# A helical minibinder against DNA topoisomerase

A largely helical surface on an ATP-hydrolyzing DNA topoisomerase poses a mixed chemical problem. Aliphatic side chains, which favor burial, lie among charged and polar groups, which are costly to remove from water. A partner must cover the first kind while accommodating the second. Here that partner is an 85-residue minibinder.

Target sequence: MDADRQNALARREIIAAHLKVLDRLEELVEICSTVAGDTSELRSAVQFAFGISPIAADAVLTMQVKRFTPSQRHMIQKELADIDHWLQRSMEA

Starting binder: SRRLRRALRRAKDDFEEADSDSNSAQIDVIIALDNLKESEGADDDKRREARDELRDAKSVLKRREREAQEAWENYQAAIRAVAAS

Computed backbone of the complex, before any changes:
Amino acid sequence: MDADRQNALARREIIAAHLKVLDRLEELVEICSTVAGDTSELRSAVQFAFGISPIAADAVLTMQVKRFTPSQRHMIQKELADIDHWLQRSMEA
Amino acid sequence: SRRLRRALRRAKDDFEEADSDSNSAQIDVIIALDNLKESEGADDDKRREARDELRDAKSVLKRREREAQEAWENYQAAIRAVAAS
């Protein structure tokens, strides 16, 4: 597996986590408003609640609020589809 | 007018592309930071490469953010032009 494919997989993981969280935004807000500990404890709570990796949890926690709109959700869905098509073609080569 | 509305559509598309590029650059910084953290046990050359990649990713992000801001301003100007016509 080359570096381009490894980067694409990491990127896909982050984008998929963004979409997953956007489906359950109220849960994200609840976690962020109730976890009493430090950033590491918050990251772990997000990881557990959404079943995502540490890098994806970091990406979720740094996501800008402007991305919570339907138009941004559509663009993120398209980006995920583009990554999946690229990964499929790279596997067939 | 039709000309102004076509220019507005183009400006909107340009902003959406620039904003998407900015979001992609943010993801690159996140990945570069994670790679740097994982380089802790590597040799000096690998750690230096990870630091350089993070610096470069941050520089690209800054540029993408400026481009997105400029595209946003162009988009707002196009909105005002249509409204004034």

All structures and effects on binding are computed, resting on a prediction model's assessment of the interface rather than on measurement. Each trial mutates the parent, the best binder so far, and only a variant that improves on it is carried forward.

## Trial 1: E16D

Glu16, on the binder's first helix, rests against target Met75; aspartate shortens it by one methylene. Carrying E16D, the binder forms a predicted interaction that roughly matches the parent's. Asp16 only grazes target Ser71 and Gln72, which suggests that the original Met75 contact contributes little.

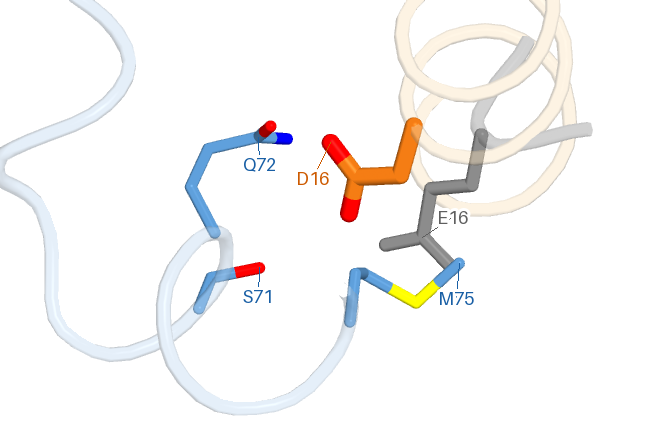
E16D near target Ser71, Gln72 and Met75, with the old side chain gray, the new one orange and target residues blue. Dashes in these pictures mark polar contacts in a single prediction; the discussion ignores those that don't recur across predictions.

## Trial 2: E16Q

Glutamine keeps the length with which Glu16 reaches target Met75 but removes the charge. In the E16Q variant, the modelled interaction is essentially preserved. Gln16 still lies against Met75, so a negative charge appears dispensable here.

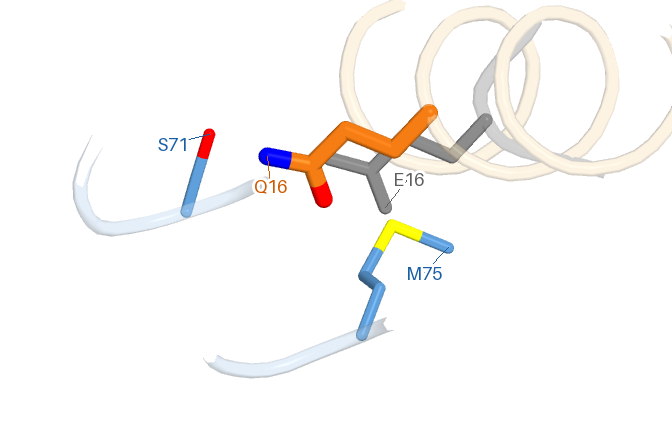
E16Q beside target Ser71 and Met75.

## Trial 3: I27D

Binder Ile27, nestled against target Arg11, Ile14 and Ile15, becomes aspartate. The computed verdict on I27D is a large loss, and the binder can no longer be placed reliably. Despite the nearby arginine, a carboxylate probably pays too much to shed its water beside two isoleucines.

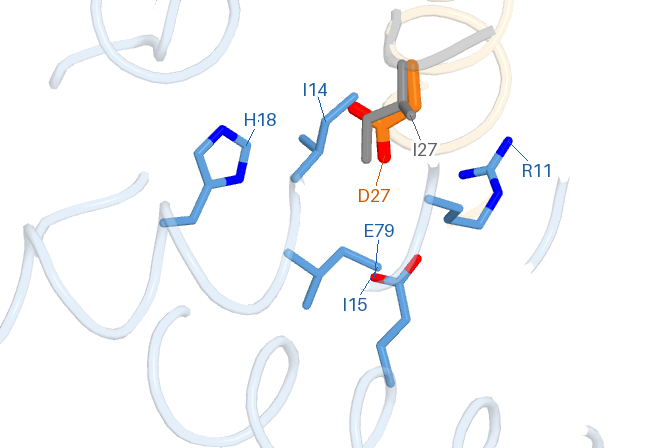
I27D laid onto the parent's pose, with target Arg11, Ile14, Ile15 and His18.

## Trial 4: D28E/K37Y

Binder Asp28, salt-bridged to target Arg11, lengthens to glutamate, while Lys37, which has no steady target partner, becomes tyrosine. The D28E/K37Y variant is expected to bind less strongly than the parent. Its position on the target is uncertain, so contacts cannot explain the loss or assign it to either mutation.

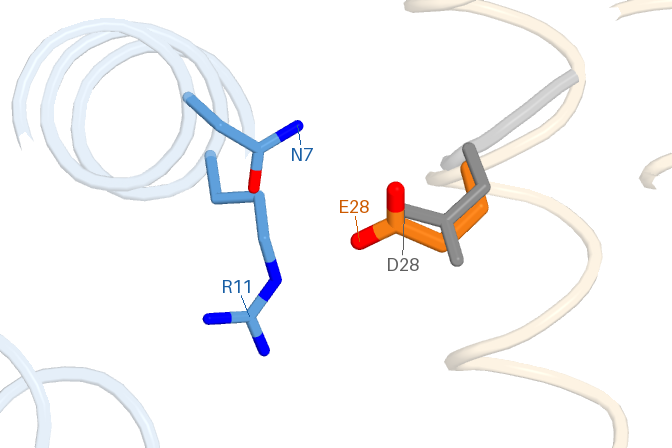
D28E with target Asn7 and Arg11.

## Trial 5: D28M/I30M

Methionine replaces both Asp28, the partner of target Arg11, and Ile30, which covers target Ile55 and Ala59. Carrying D28M/I30M, the binder forms a far weaker predicted interaction than the parent. No dependable arrangement of the complex emerges. Losing the salt bridge or exchanging a compact branched group for a flexible chain could each be responsible.

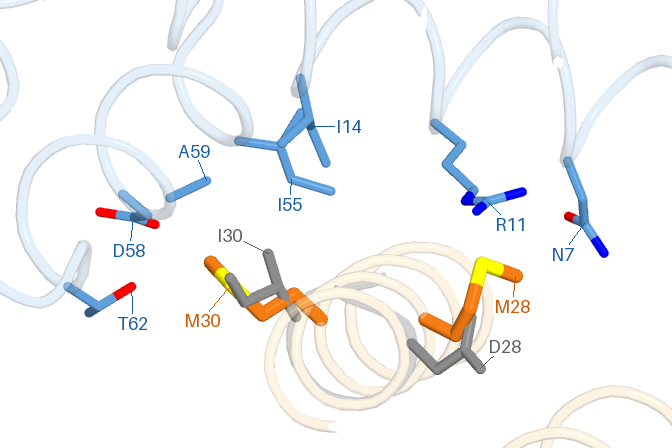
D28M/I30M with target Asn7, Arg11, Ile14, Ile55 and Ala59.

## Trial 6: E16D/S20F

Binder Glu16 leans on target Met75, which Ser20 only brushes; they become aspartate and phenylalanine, respectively. In the E16D/S20F variant, the modelled interaction is strengthened, and this design becomes the parent.

Phe20 settles against target Gln72, Met75, Ile76 and Glu79, while Asp16 forms a hydrogen bond to Ser71 and a backbone hydrogen bond with Gln72. Since E16D alone is neutral, the gain probably comes from the ring burying surface that serine cannot reach, although Asp16 may help in this new setting.

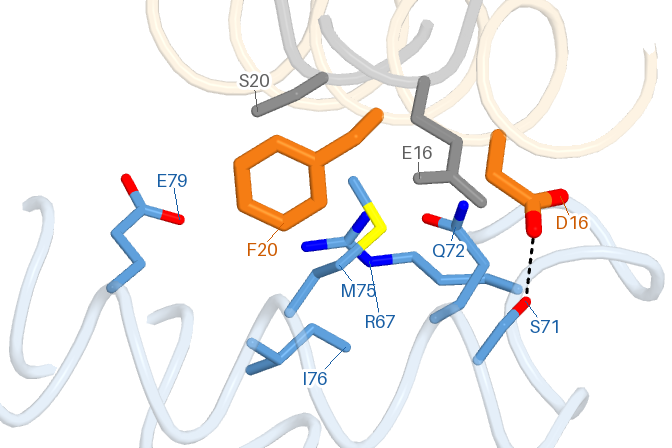
E16D/S20F with target Ser71, Gln72, Met75, Ile76 and Glu79.

## Trial 7: I27W

In this parent, Ile27 contacts target Arg11, Ile14 and His18. Tryptophan offers a much larger, mostly nonpolar surface. For I27W, the prediction is a large loss. Trp27 meets target Ile14, Ile15, His18 and Arg67 but leaves Arg11, suggesting that the indole cannot occupy isoleucine's seat.

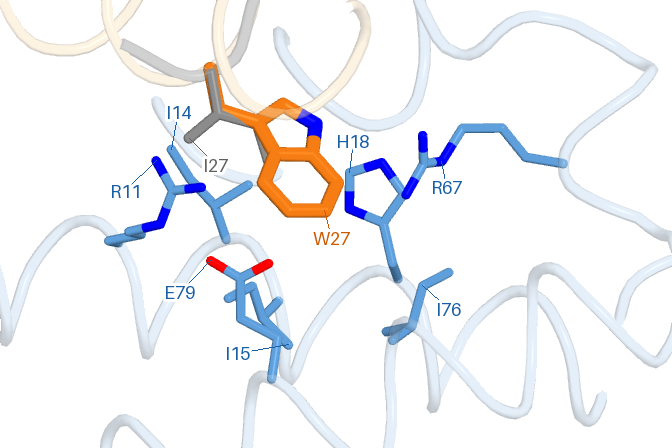
I27W among target Arg11, Ile14, Ile15, His18 and Arg67.

## Trial 8: I27L

Leucine keeps the volume that Ile27 presents to target Arg11, Ile14 and His18 but moves the branch point. The I27L variant is predicted to bind far less strongly than the parent. Leu27 exchanges His18 for Ile15, and binder Asp16 loses its hydrogen bonds with target Ser71 and Gln72. Shape seems to matter beyond hydrophobicity, perhaps by setting how the whole helix lies.

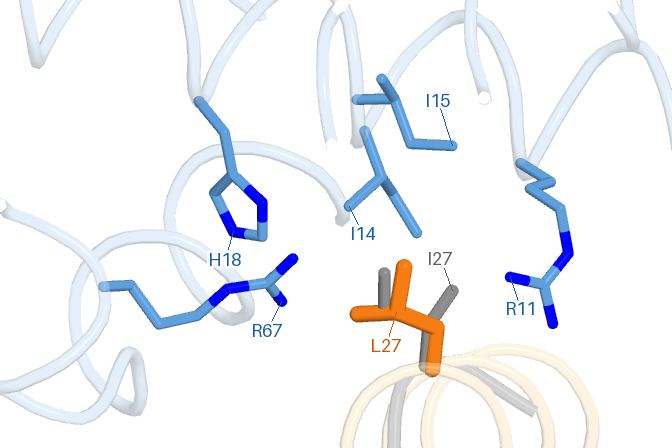
I27L among target Arg11, Ile14, Ile15 and His18.

## Trial 9: E17K/N35H

Binder Glu17, at the fringe of target Met75, reverses its charge, and Asn35, hydrogen-bonded to target Asn7, becomes histidine. With E17K/N35H, the computed interaction is weaker than the parent's. Lys17 remains peripheral, and His35 scarcely reaches Asn7. The lost hydrogen bond is a plausible cause, though the charge reversal may also contribute.

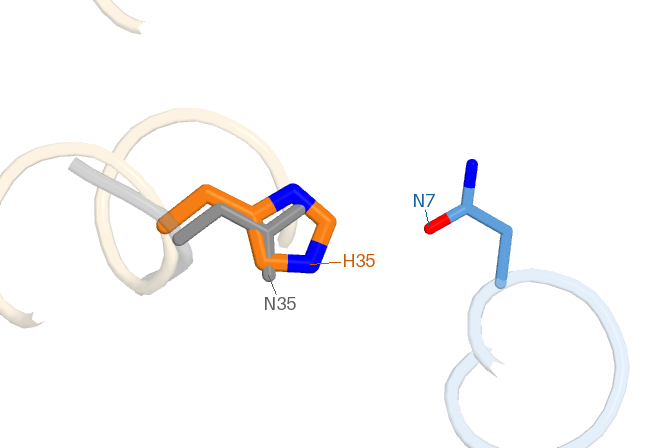
N35H beside target Asn7.

## Trial 10: D19V

Binder Asp19 lies against target Lys66 and forms a salt bridge with it; valine is similar in size but nonpolar. In the D19V variant, the predicted interaction is strengthened, and the mutation is carried forward.

Val19 contacts both Lys66 and Gln72 of the target. Elsewhere, binder Ser24 loses its backbone hydrogen bond with target Arg11, and binder Asn35 its bond to Asn7. An exposed salt bridge often yields little after desolvation, so covering the hydrocarbon stems of lysine and glutamine may be the better bargain.

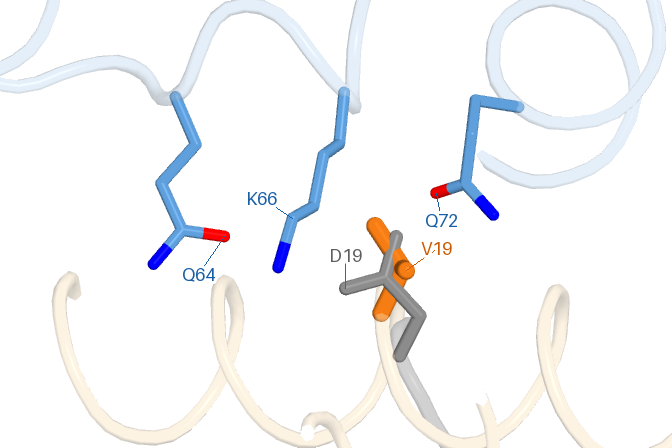
D19V with target Gln64, Lys66 and Gln72.

## Trial 11: Q26I

Binder Gln26, resting on target Thr62, becomes isoleucine. The computed verdict on Q26I is a large loss. Ile26 contacts target Gln64 instead, while binder Asn23 gains a hydrogen bond to the Gln64 backbone and Asn35 regains target Asn7. These contacts do not explain the loss; the site may prefer a polar side chain.

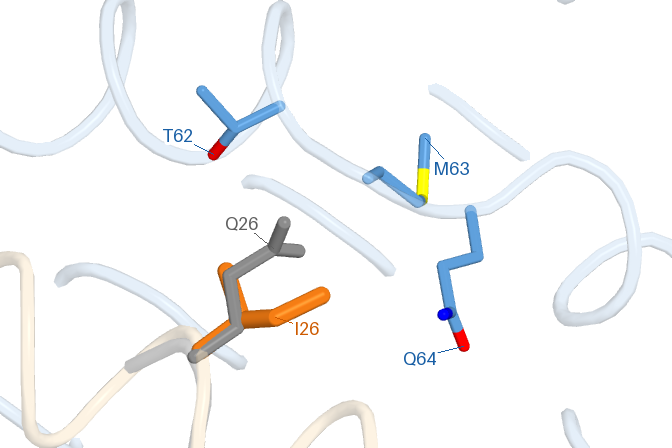
Q26I near target Thr62, Met63 and Gln64.

## Trial 12: D16F/N23D

Binder Asp16, hydrogen-bonded to target Ser71 and Gln72, becomes phenylalanine, and Asn23, against target Arg67, becomes aspartate. The D16F/N23D variant is expected to bind far less strongly than the parent.

Asp23 forms a salt bridge with Arg67, and binder Phe20 and Ser24 add contacts. Phe16 keeps the backbone bond with Gln72 but loses Ser71, and binder Val19 parts from Gln72. Either bulk at position 16 or a partly buried charge at 23 could outweigh the additions.

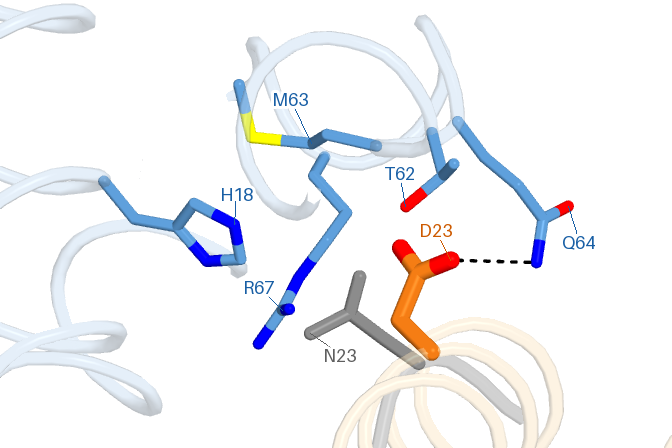
N23D with target His18, Gln64 and Arg67.

## Trial 13: I31V

Binder Ile31 fits against target Ala10, Arg11 and Ile14; valine is one carbon smaller. Carrying I31V, the binder forms a weaker modelled interaction than the parent. Val31 touches target Asn7 and Ala10, giving up Arg11 and Ile14. Binder Ile30 picks up Ile14, and Ser24 and Asn35 recover their hydrogen bonds, but these apparently cannot replace isoleucine's reach.

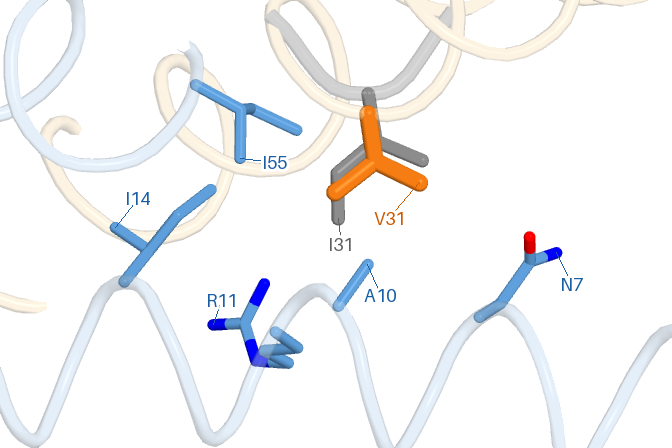
I31V among target Asn7, Ala10, Arg11 and Ile14.

## Trial 14: Q26M/E65Y

Binder Gln26, the neighbor of target Thr62, becomes methionine, and Glu65, which skims target Gln64 from the second helix, becomes tyrosine. In the Q26M/E65Y variant, the predicted interaction is greatly weakened, and the binding geometry is unresolved. As with Q26I, removing the amide may be costly, but the tyrosine's effect cannot be separated.

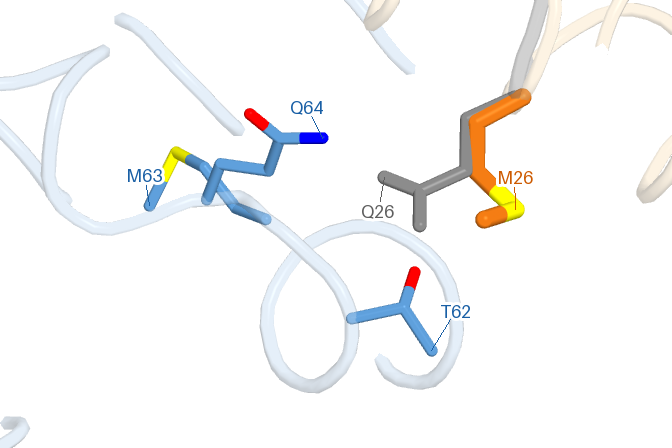
Q26M near target Thr62, Met63 and Gln64.

## Trial 15: N23G

Glycine removes the side chain with which binder Asn23 contacts target Arg67. For N23G, the computed verdict is a gain, and the variant becomes the parent. Gly23 makes only glancing contact with target Gln64 and Arg67, so no new bond explains the result. Glycine usually destabilizes a helix, but here it may relieve crowding between the proteins.

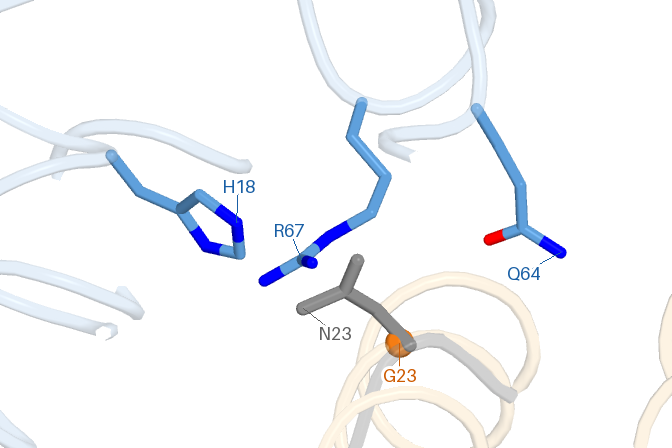
N23G with target His18, Gln64 and Arg67.

## Trial 16: S22R/I30E

Binder Ser22, hydrogen-bonded to target Gln64, becomes arginine, and Ile30, over target Ile55 and Ala59, becomes glutamate. The S22R/I30E variant is predicted to bind far less strongly than the parent and finds no well-defined placement. A carboxylate on a nonpolar patch is a likely liability, as is a bulky cation near target Lys66.

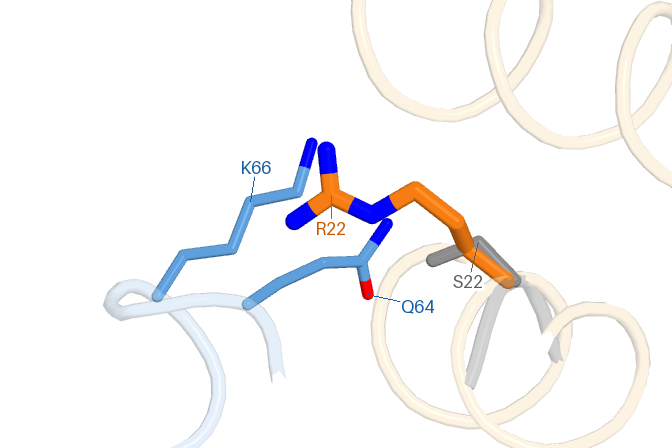
S22R laid onto the parent's pose, with target Gln64 and Lys66.

## Trial 17: R47Q

Arg47, on the binder's second helix, has no persistent target contact and becomes glutamine. With R47Q, the modelled interaction about equals that of the parent, which is retained. Gln47 likewise engages nothing on the target, presumably because it lies outside the interface.

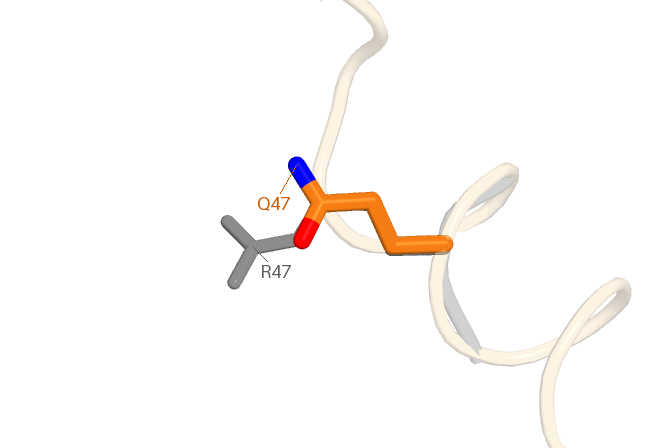
R47Q, with no target residue close enough to be drawn.

## Trial 18: D28S/A68E

Binder Asp28, salt-bridged to target Arg11, becomes serine, and Ala68, just within reach of target Lys66 from the second helix, becomes glutamate. In the D28S/A68E variant, the predicted interaction is strengthened, and both mutations are kept.

Ser28 holds Arg11 by a hydrogen bond, and Glu68 forms a salt bridge with Lys66. Binder Ser24 regains its backbone bond with Arg11 and Asn35 its bond to target Asn7, while Ser22 releases target Gln64. Lys66 may benefit from having both a nonpolar neighbor, binder Val19, and a countercharge, but neither mutation is tested alone.

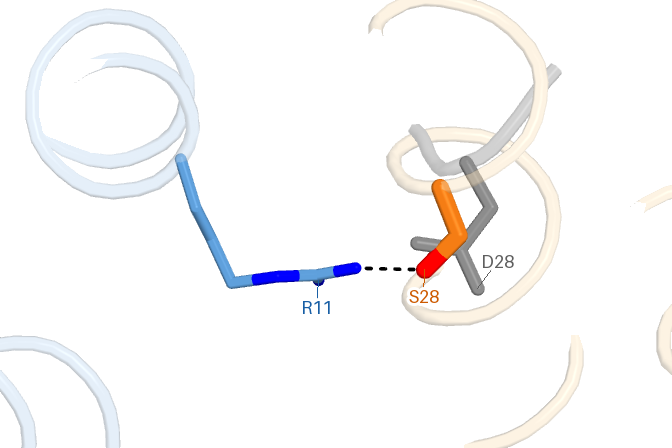
D28S beside target Arg11.

## The resulting binder: E16D/D19V/S20F/N23G/D28S/A68E

The best design carries these six mutations. Its interface is confidently modelled, and it is predicted to bind far more strongly than the starting binder.

Final sequence: SRRLRRALRRAKDDFDEAVFDSGSAQISVIIALDNLKESEGADDDKRREARDELRDAKSVLKRREREEQEAWENYQAAIRAVAAS

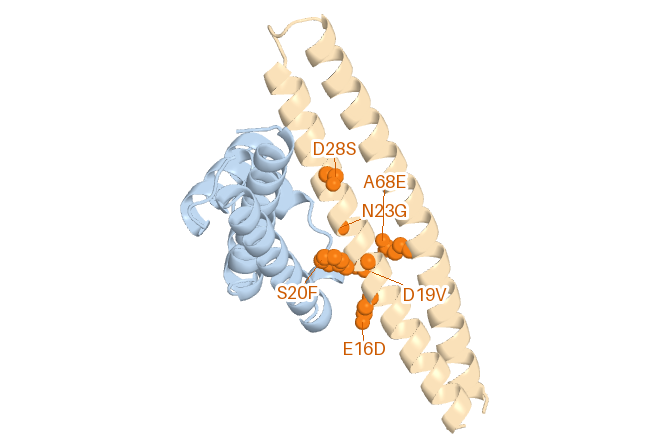
The final complex, with the target pale blue, the binder pale orange and side chains that differ from the start as orange spheres.

## What this target wants

The predictions favor a helix with closely fitted nonpolar side chains. Binder Ile27 and Ile31 cover the target around Arg11 and Ile14, Ile30 covers Ile55 and Ala59, and Phe20 lies on Met75, Ile76 and Glu79. Isoleucine is preferred to every alternative tried at 27 and 31, even leucine and valine, respectively; the evidence at 30 comes only from paired mutations. Valine suits position 19, and glycine position 23.

Polar binder residues complete the modelled interface: Asp16 meets target Ser71 and Gln72, Ser24 and Ser28 meet Arg11, Gln26 meets Gln64, Asn35 meets Asn7, and Glu68 meets Lys66. The predictions argue against charging or reshaping the isoleucines and against a nonpolar replacement for Gln26. They also favor judging each salt bridge in its setting, since one can be lost in an improved design and gained in a poorer one.